# Mutating a nanobody against a DUF5626 family protein

The target is a DUF5626 family protein from *Lentilactobacillus parakefiri*.

Target sequence: MIYRVSKHGIGWSCSYKVQVKNNHISNVYDLKSNTAVGSLQESTLKKISGKKAKWTGVIKIGVVSLKVSCTTLLKEHRIFIK

Starting nanobody, numbered sequentially rather than by an antibody scheme: QVQLVESGGGLVQAGGSLRLSCGASGTIADLLRMGWYRQASGKQRELVASIAEDGSTKYADSVKGRFTISRDNAKNTVYLQMNSLKPEDTAVYYCKARELRFLILDDYWGQGTQVTVSS

Computed backbone of the complex, before any changes:
Amino acid sequence: MIYRVSKHGIGWSCSYKVQVKNNHISNVYDLKSNTAVGSLQESTLKKISGKKAKWTGVIKIGVVSLKVSCTTLLKEHRIFIK
Amino acid sequence: QVQLVESGGGLVQAGGSLRLSCGASGTIADLLRMGWYRQASGKQRELVASIAEDGSTKYADSVKGRFTISRDNAKNTVYLQMNSLKPEDTAVYYCKARELRFLILDDYWGQGTQVTVSS
């Protein structure tokens, strides 16, 4: 089963695909991200475990940089985004 | 402030191996990414390899399969294992760290360590 998860913040968004097999995350891929203001300085997408995947970004706006993320959790056959 | 100290450079014959280390010290917040750049005489500094705090890696095409970057977050230390060395790997190797402190993103550089590969 393949899910497209997404998260939106103020001035940014990300989405990626999460493949689930046998109640485990088997793959994460097809990352898409946007920034309405500033520039993306760091971007990493990683399967942390069979139950967790995470995208982390750092967005620079002028002299300020903000760490942003999108975390996928698999709990008892359900997908949670945070 | 973050200070970076490299070690492990030297002279080695082609086909040989070296392991570079870079330790970060000082007042350290979030080291988002650490890595290695190199600069051969008369050339631009180029990325060799980098590793993010989550373990995600990037490699220059010219070193893929021969070099391995790794990181010990507890020691704030990054390593570069260099195998199957070639004369074209001869350069000064610089450690770089990217830190996010509060809301400020800063880059820090080491002094560099010479790697010389003889034919």

All structures and binding outcomes here are computer predictions, not laboratory measurements.

## CDR3, CDR2 and the target's strands

What do R98K and L103W do to the starting nanobody, the first parent? In CDR3, R98 forms a salt bridge with target E42, while L103 rests on target V64 and shares a backbone hydrogen bond with target S65.

Result: Predicted affinity falls sharply, and the candidate has no reliable binding pose. Lysine may reach the glutamate less well, or tryptophan may crowd the strand, but the two effects cannot be separated.

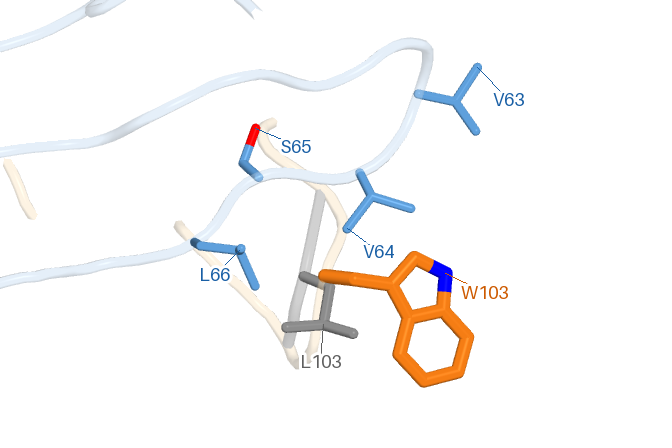
L103W beside target V63, V64, S65 and L66, with the old side chain gray, the new one orange and target residues blue, as in all the close-ups. Each close-up shows one of several predicted models, with close polar atoms joined by dashes; some don't hold up in repeat predictions, and the text doesn't count them.

How does A52F fare on its own? This CDR2 alanine only grazes target T44.

Result: Predicted affinity rises greatly, and the candidate becomes the parent. F52 lies against target E42, T44 and T56, although binder L32 loses contact with target V58. The ring probably fills space that alanine leaves empty. Threonine methyl groups and the carbon stem of glutamate can offer a good packing surface even though these residues are polar.

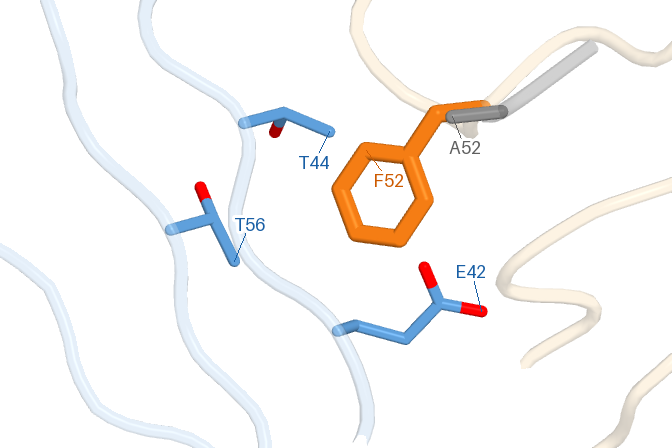
A52F with target E42, T44 and T56.

What happens when G55W is paired with L103G? G55 makes a backbone hydrogen bond to target K46, and L103 touches target V64 while bonding to the main chain of target S65.

Result: There is a large fall in predicted affinity, so the parent stays. The candidate cannot be placed on the target with confidence. Adding bulk to one loop and flexibility to another might disturb either of them.

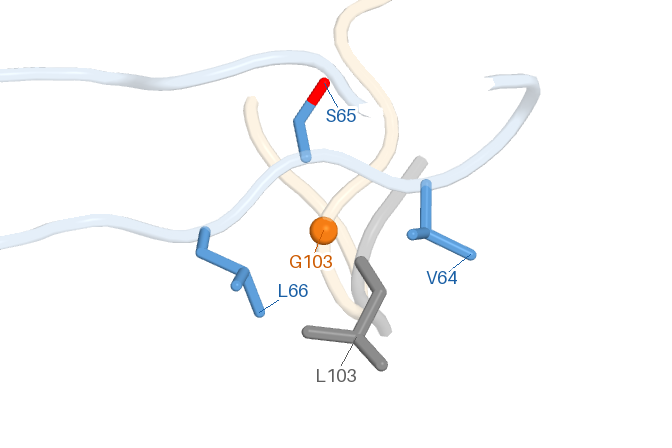
L103G overlaid on the parent's pose, with target V64, S65 and L66.

What if G55W and L103G come with D54E and S56N? In the parent, D54 hydrogen-bonds to target T44 and leans on target K46, and S56 touches target T44. G55 and L103 have the contacts just described.

Result: Predicted affinity rises, and all four mutations pass into the new parent. W55 hydrogen-bonds to target T44 and spreads over target T44, K46 and I48. N56 also bonds to that threonine, while E54 has no lasting contact. G103 gives up target V64 but keeps the bond to target S65, which needs no side chain.

Elsewhere, binder L32 and F52 gain contact with target V58, and binder E53 with target T56. Binder R98 loses its salt bridge, and binder L105 leaves target Q41. Compared with the previous candidate, D54E, S56N or both make the difference, perhaps by letting CDR2 accommodate the tryptophan.

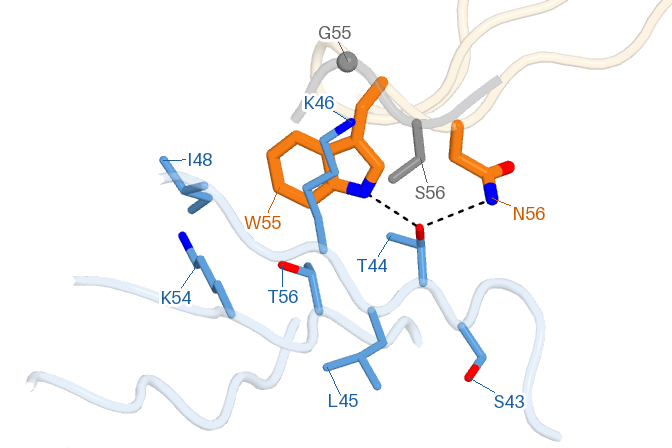
G55W and S56N among target S43, T44, L45, K46, I48, K54 and T56.

## CDR1 and the charged contacts

Does A29S alter the prediction? A29 sits in CDR1 and makes no consistent contact with the target.

Result: Predicted affinity holds about level, and the parent is retained. S29 does not engage the target either, so its hydroxyl presumably has no partner there.

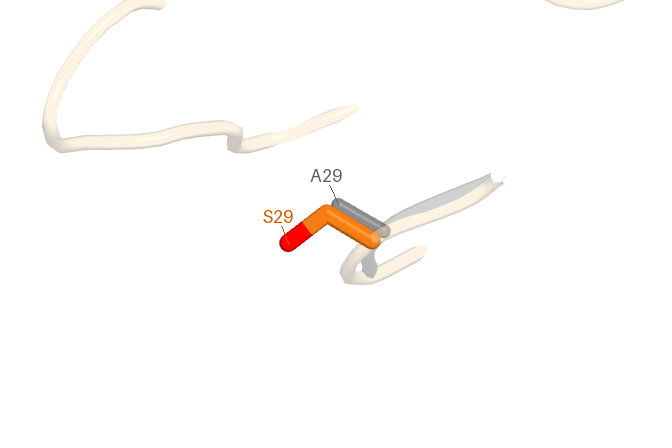
A29S, with no target residue near enough to draw.

What comes of combining R33K, E53S, I104L and L105S? R33 in CDR1 forms a salt bridge with target E42, and E53 in CDR2 pairs with target K67 while touching target T56. In CDR3, I104 brushes target V63 and L105 rests against target S65.

Result: Predicted affinity falls steeply, with no trustworthy model of the complex, and the mutations are dropped. Both salt bridges may suffer, since serine has no charge and lysine lacks arginine's broad hydrogen-bonding tip. The CDR3 mutations could also contribute.

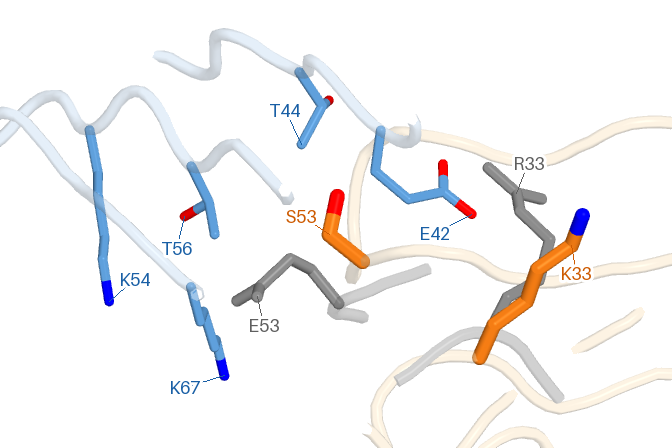
E53S and R33K superimposed on the parent's pose, with target E42, T44, K54, T56 and K67.

## CDR2 and the surface around target T44

What is the effect of W55K alone? W55 covers target T44, K46 and I48 and hydrogen-bonds to the threonine.

Result: This single mutation makes predicted affinity fall far below the parent's, and no dependable pose emerges. Lysine probably cannot replace the flat surface of the indole ring, and its positive charge may be unwelcome beside target K46. The parent keeps W55.

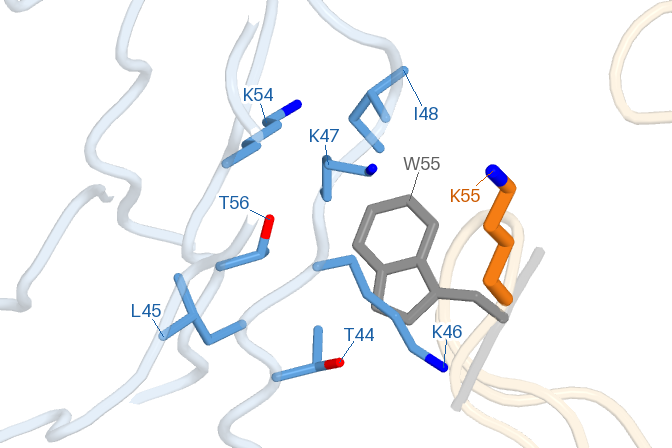
W55K near target T44, L45, K46, K47, I48, K54 and T56.

How does a candidate with R33H, F52K, E53W and W55Q compare? R33 and E53 form salt bridges with target E42 and K67, respectively. F52 sits on target E42, T44, T56 and V58, and W55 on target T44, K46 and I48.

Result: A large fall in predicted affinity leaves the parent in place. With the binding geometry uncertain, no one mutation can be blamed, though replacing both CDR2 rings with flexible polar chains plausibly removes much of the packing.

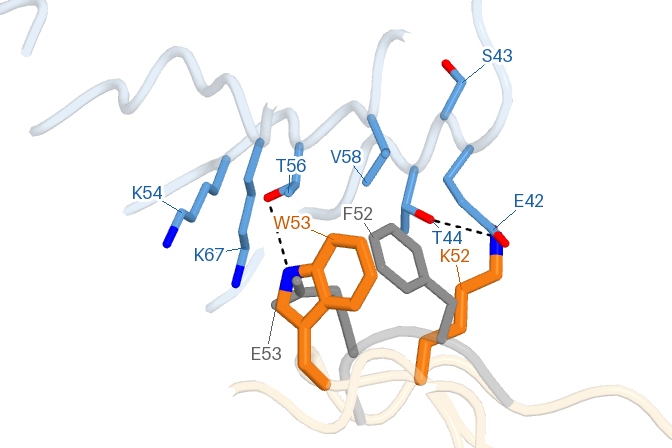
F52K and E53W with target E42, S43, T44, K54, T56, V58 and K67.

What about L32I, F52H, W55Y and L100E? L32 in CDR1 touches target V58, F52 and W55 both meet target T44, and L100 in CDR3 lies along target S65, L66 and K67.

Result: Predicted affinity falls heavily, and the candidate, which lacks a convincing pose, is set aside. Histidine and tyrosine are still aromatic but may cover less surface than the rings they replace. A charge at binder position 100 or altered branching at 32 could equally be responsible.

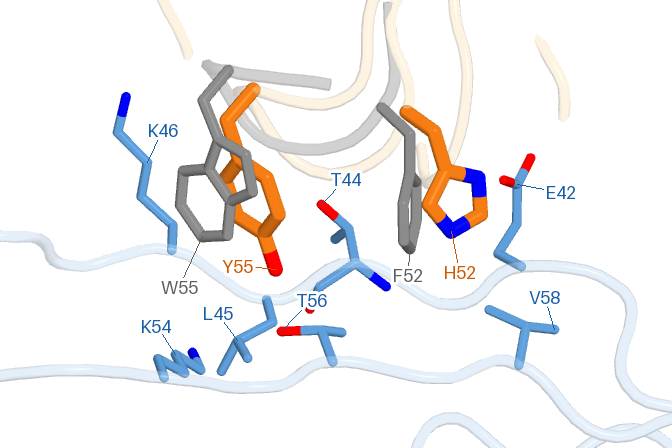
W55Y and F52H placed on the parent's pose, with target E42, T44, L45, K46, K54, T56 and V58.

Where do E53A, W55Q, N56H and L105D lead? E53 contacts target T56 and K67, W55 and N56 each hydrogen-bond to target T44, and L105 touches target S65.

Result: The parent stays, as predicted affinity falls by a wide margin and the complex cannot be modelled reliably. Losing the tryptophan is a reasonable suspect given W55K, but this candidate does not isolate it.

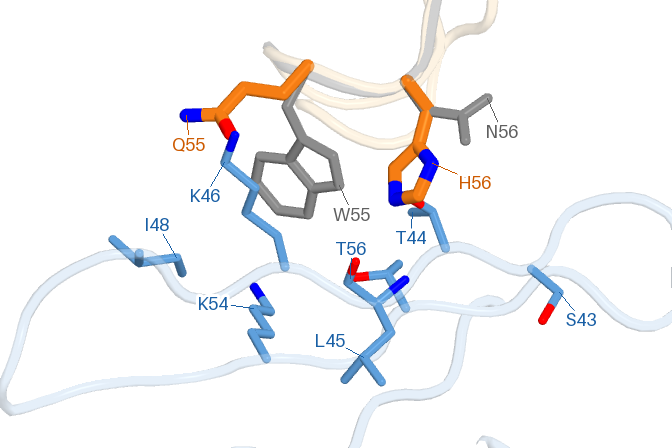
W55Q and N56H mapped onto the parent's pose, with target S43, T44, L45, K46, I48, K54 and T56.

What follows from F52L, E53D, N56S and L100I, which each keep the residue's broad chemical class? F52 covers target E42, T44, T56 and V58, and E53 pairs with target K67. N56 bonds to target T44, while L100 runs along target S65 to K67.

Result: Predicted affinity falls sharply, no pose is credible, and none of the mutations is kept. The smaller CDR2 side chains may fall short of their partners. N56S also restores the serine present when G55W first fared poorly, though that link is only suggestive.

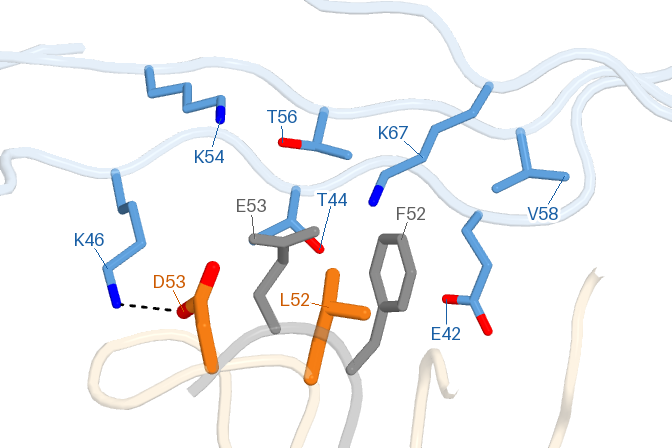
F52L and E53D beside target E42, T44, K46, K54, T56, V58 and K67.

## Around target V63 to K67

What does I104M change? I104 in CDR3 makes only glancing contact with V63, in a loop of the target.

Result: Predicted affinity is essentially unchanged, so the parent keeps isoleucine. M104 likewise just skims target V63, which suggests that neither hydrophobic side chain adds much to the interface.

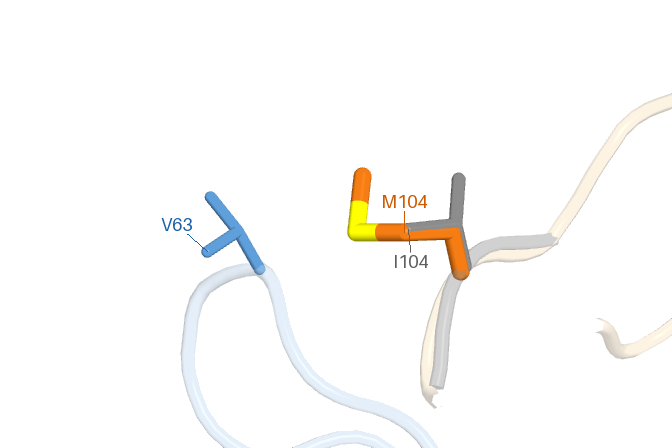
I104M next to target V63.

How do E53L and L105P play out together? E53 touches target T56 and forms a salt bridge with target K67, and L105 sits against target S65.

Result: Predicted affinity stays about the same, and the parent is not replaced. L53 still touches target T56, P105 meets target V64 and S65, and binder L100 loses contact with target K67. The salt bridge from binder position 53 appears dispensable, although the proline's packing could be offsetting its loss.

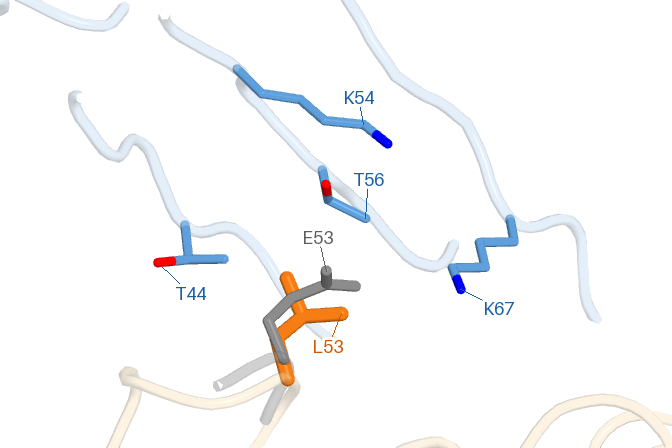
E53L with target T44, K54, T56 and K67.

What happens with R33A, F52G, L100P and I104V? R33 pairs with target E42, and F52 spans target E42, T44, T56 and V58. L100 lines target S65 to K67, and I104 lightly contacts target V63.

Result: The fall in predicted affinity is large, and the candidate is discarded without a well-defined pose. Stripping the side chains at binder positions 33 and 52 probably leaves target E42 uncovered, and proline may also distort CDR3.

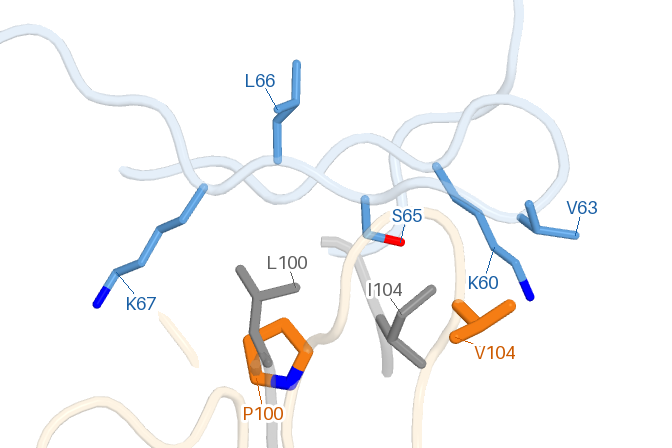
L100P and I104V overlaid on the parent's pose, with target K60, V63, S65, L66 and K67.

What do N56D and L100I do as a pair? N56 touches and hydrogen-bonds to target T44, while L100 contacts target S65, L66 and K67.

Result: Predicted affinity rises, making this candidate the parent. D56 keeps the same contacts with target T44, and I100 touches target S65 and L66 but not K67. Binder E53 trades its salt bridge with target K67 for a hydrogen bond to target T56. These contacts do not clearly explain the gain. An added negative charge may suit this lysine-rich target, or branched isoleucine may steady CDR3, but neither mutation is tested alone.

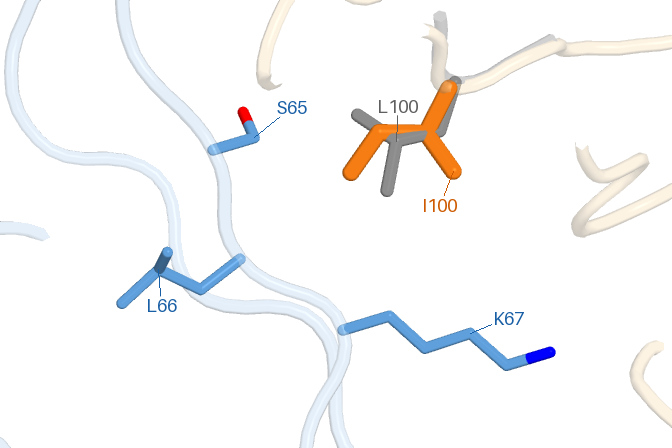
L100I alongside target S65, L66 and K67.

## CDR1 and CDR2 together

How does this parent respond to D30Q and F52K? D30 in CDR1 forms a salt bridge with target K67, and F52 rests on target E42, T44, T56 and V58.

Result: Predicted affinity falls a long way, the pose becomes uncertain, and the parent stands. Lysine could in principle pair with target E42, but any such benefit seems outweighed by losing the ring, the D30 salt bridge or both.

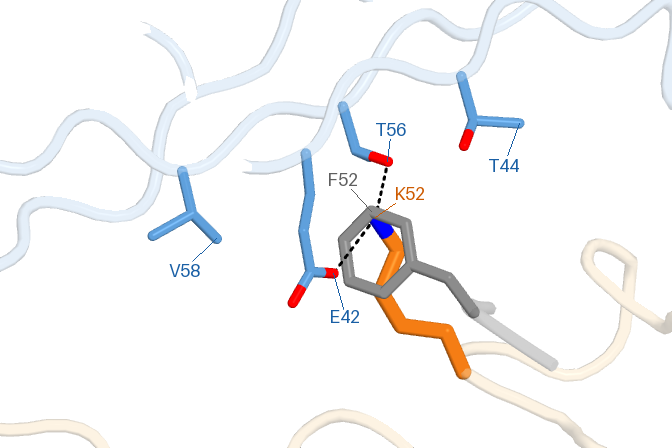
F52K facing target E42, T44, T56 and V58.

What is the effect of L31F, E54D, W55G and D56E? L31 in CDR1 and E54 in CDR2 have no persistent target contact. W55 and D56 hydrogen-bond to target T44, and W55 also lies across target K46 and I48.

Result: Predicted affinity falls steeply, no reliable complex is found, and the parent is kept. Binder positions 54 and 55 revert to residues that earlier parents tolerate, so context probably matters. The remodelled loop may now depend on its tryptophan, or the larger side chains at binder positions 31 and 56 may interfere.

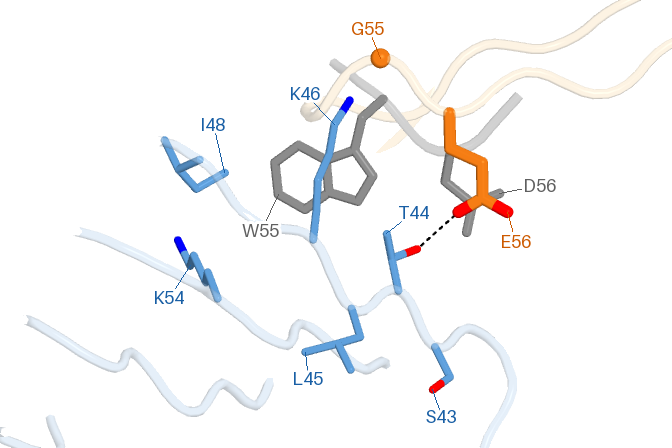
W55G and D56E with target S43, T44, L45, K46, I48 and K54.

## The whole interface

The best design overall is the parent formed by N56D and L100I. Relative to the start it carries A52F, D54E, G55W, S56D, L100I and L103G, and its predicted affinity is far higher, with a confidently modelled interface.

Final sequence: QVQLVESGGGLVQAGGSLRLSCGASGTIADLLRMGWYRQASGKQRELVASIFEEWDTKYADSVKGRFTISRDNAKNTVYLQMNSLKPEDTAVYYCKAREIRFGILDDYWGQGTQVTVSS

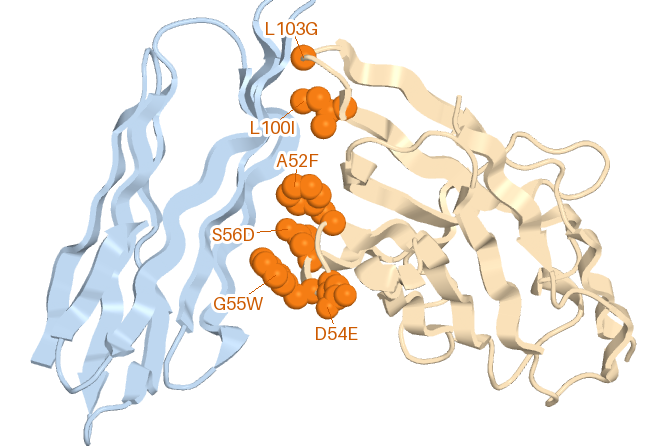
The whole final complex, with the target pale blue, the binder pale orange and the side chains that differ from the start as orange spheres.

What does this target want from a binder? The predictions favor large aromatic side chains in CDR2, laid over the target's strands. Binder F52 covers target E42, T44, T56 and V58, and binder W55 covers target T44, K46 and I48. Each has the support of a single-mutation comparison. The tryptophan is favored in the company of binder E54 and an asparagine or aspartate at binder position 56 that hydrogen-bonds to target T44.

Around this core, the favored designs keep salt bridges from binder R33 to target E42 and from binder D30 to target K67, although neither is tested alone. Binder L32 adds hydrophobic contact. In CDR3, they have an aliphatic residue at position 100 and a backbone hydrogen bond from position 103 to target S65. Binder positions 29 and 104 tolerate mild changes, and 53 and 105 accept leucine and proline together.

The predictions argue against lysine at binder position 55 and, more broadly, against giving up either CDR2 ring. Acidic residues at binder positions 100 and 105 are also suspect, though they appear only alongside other mutations.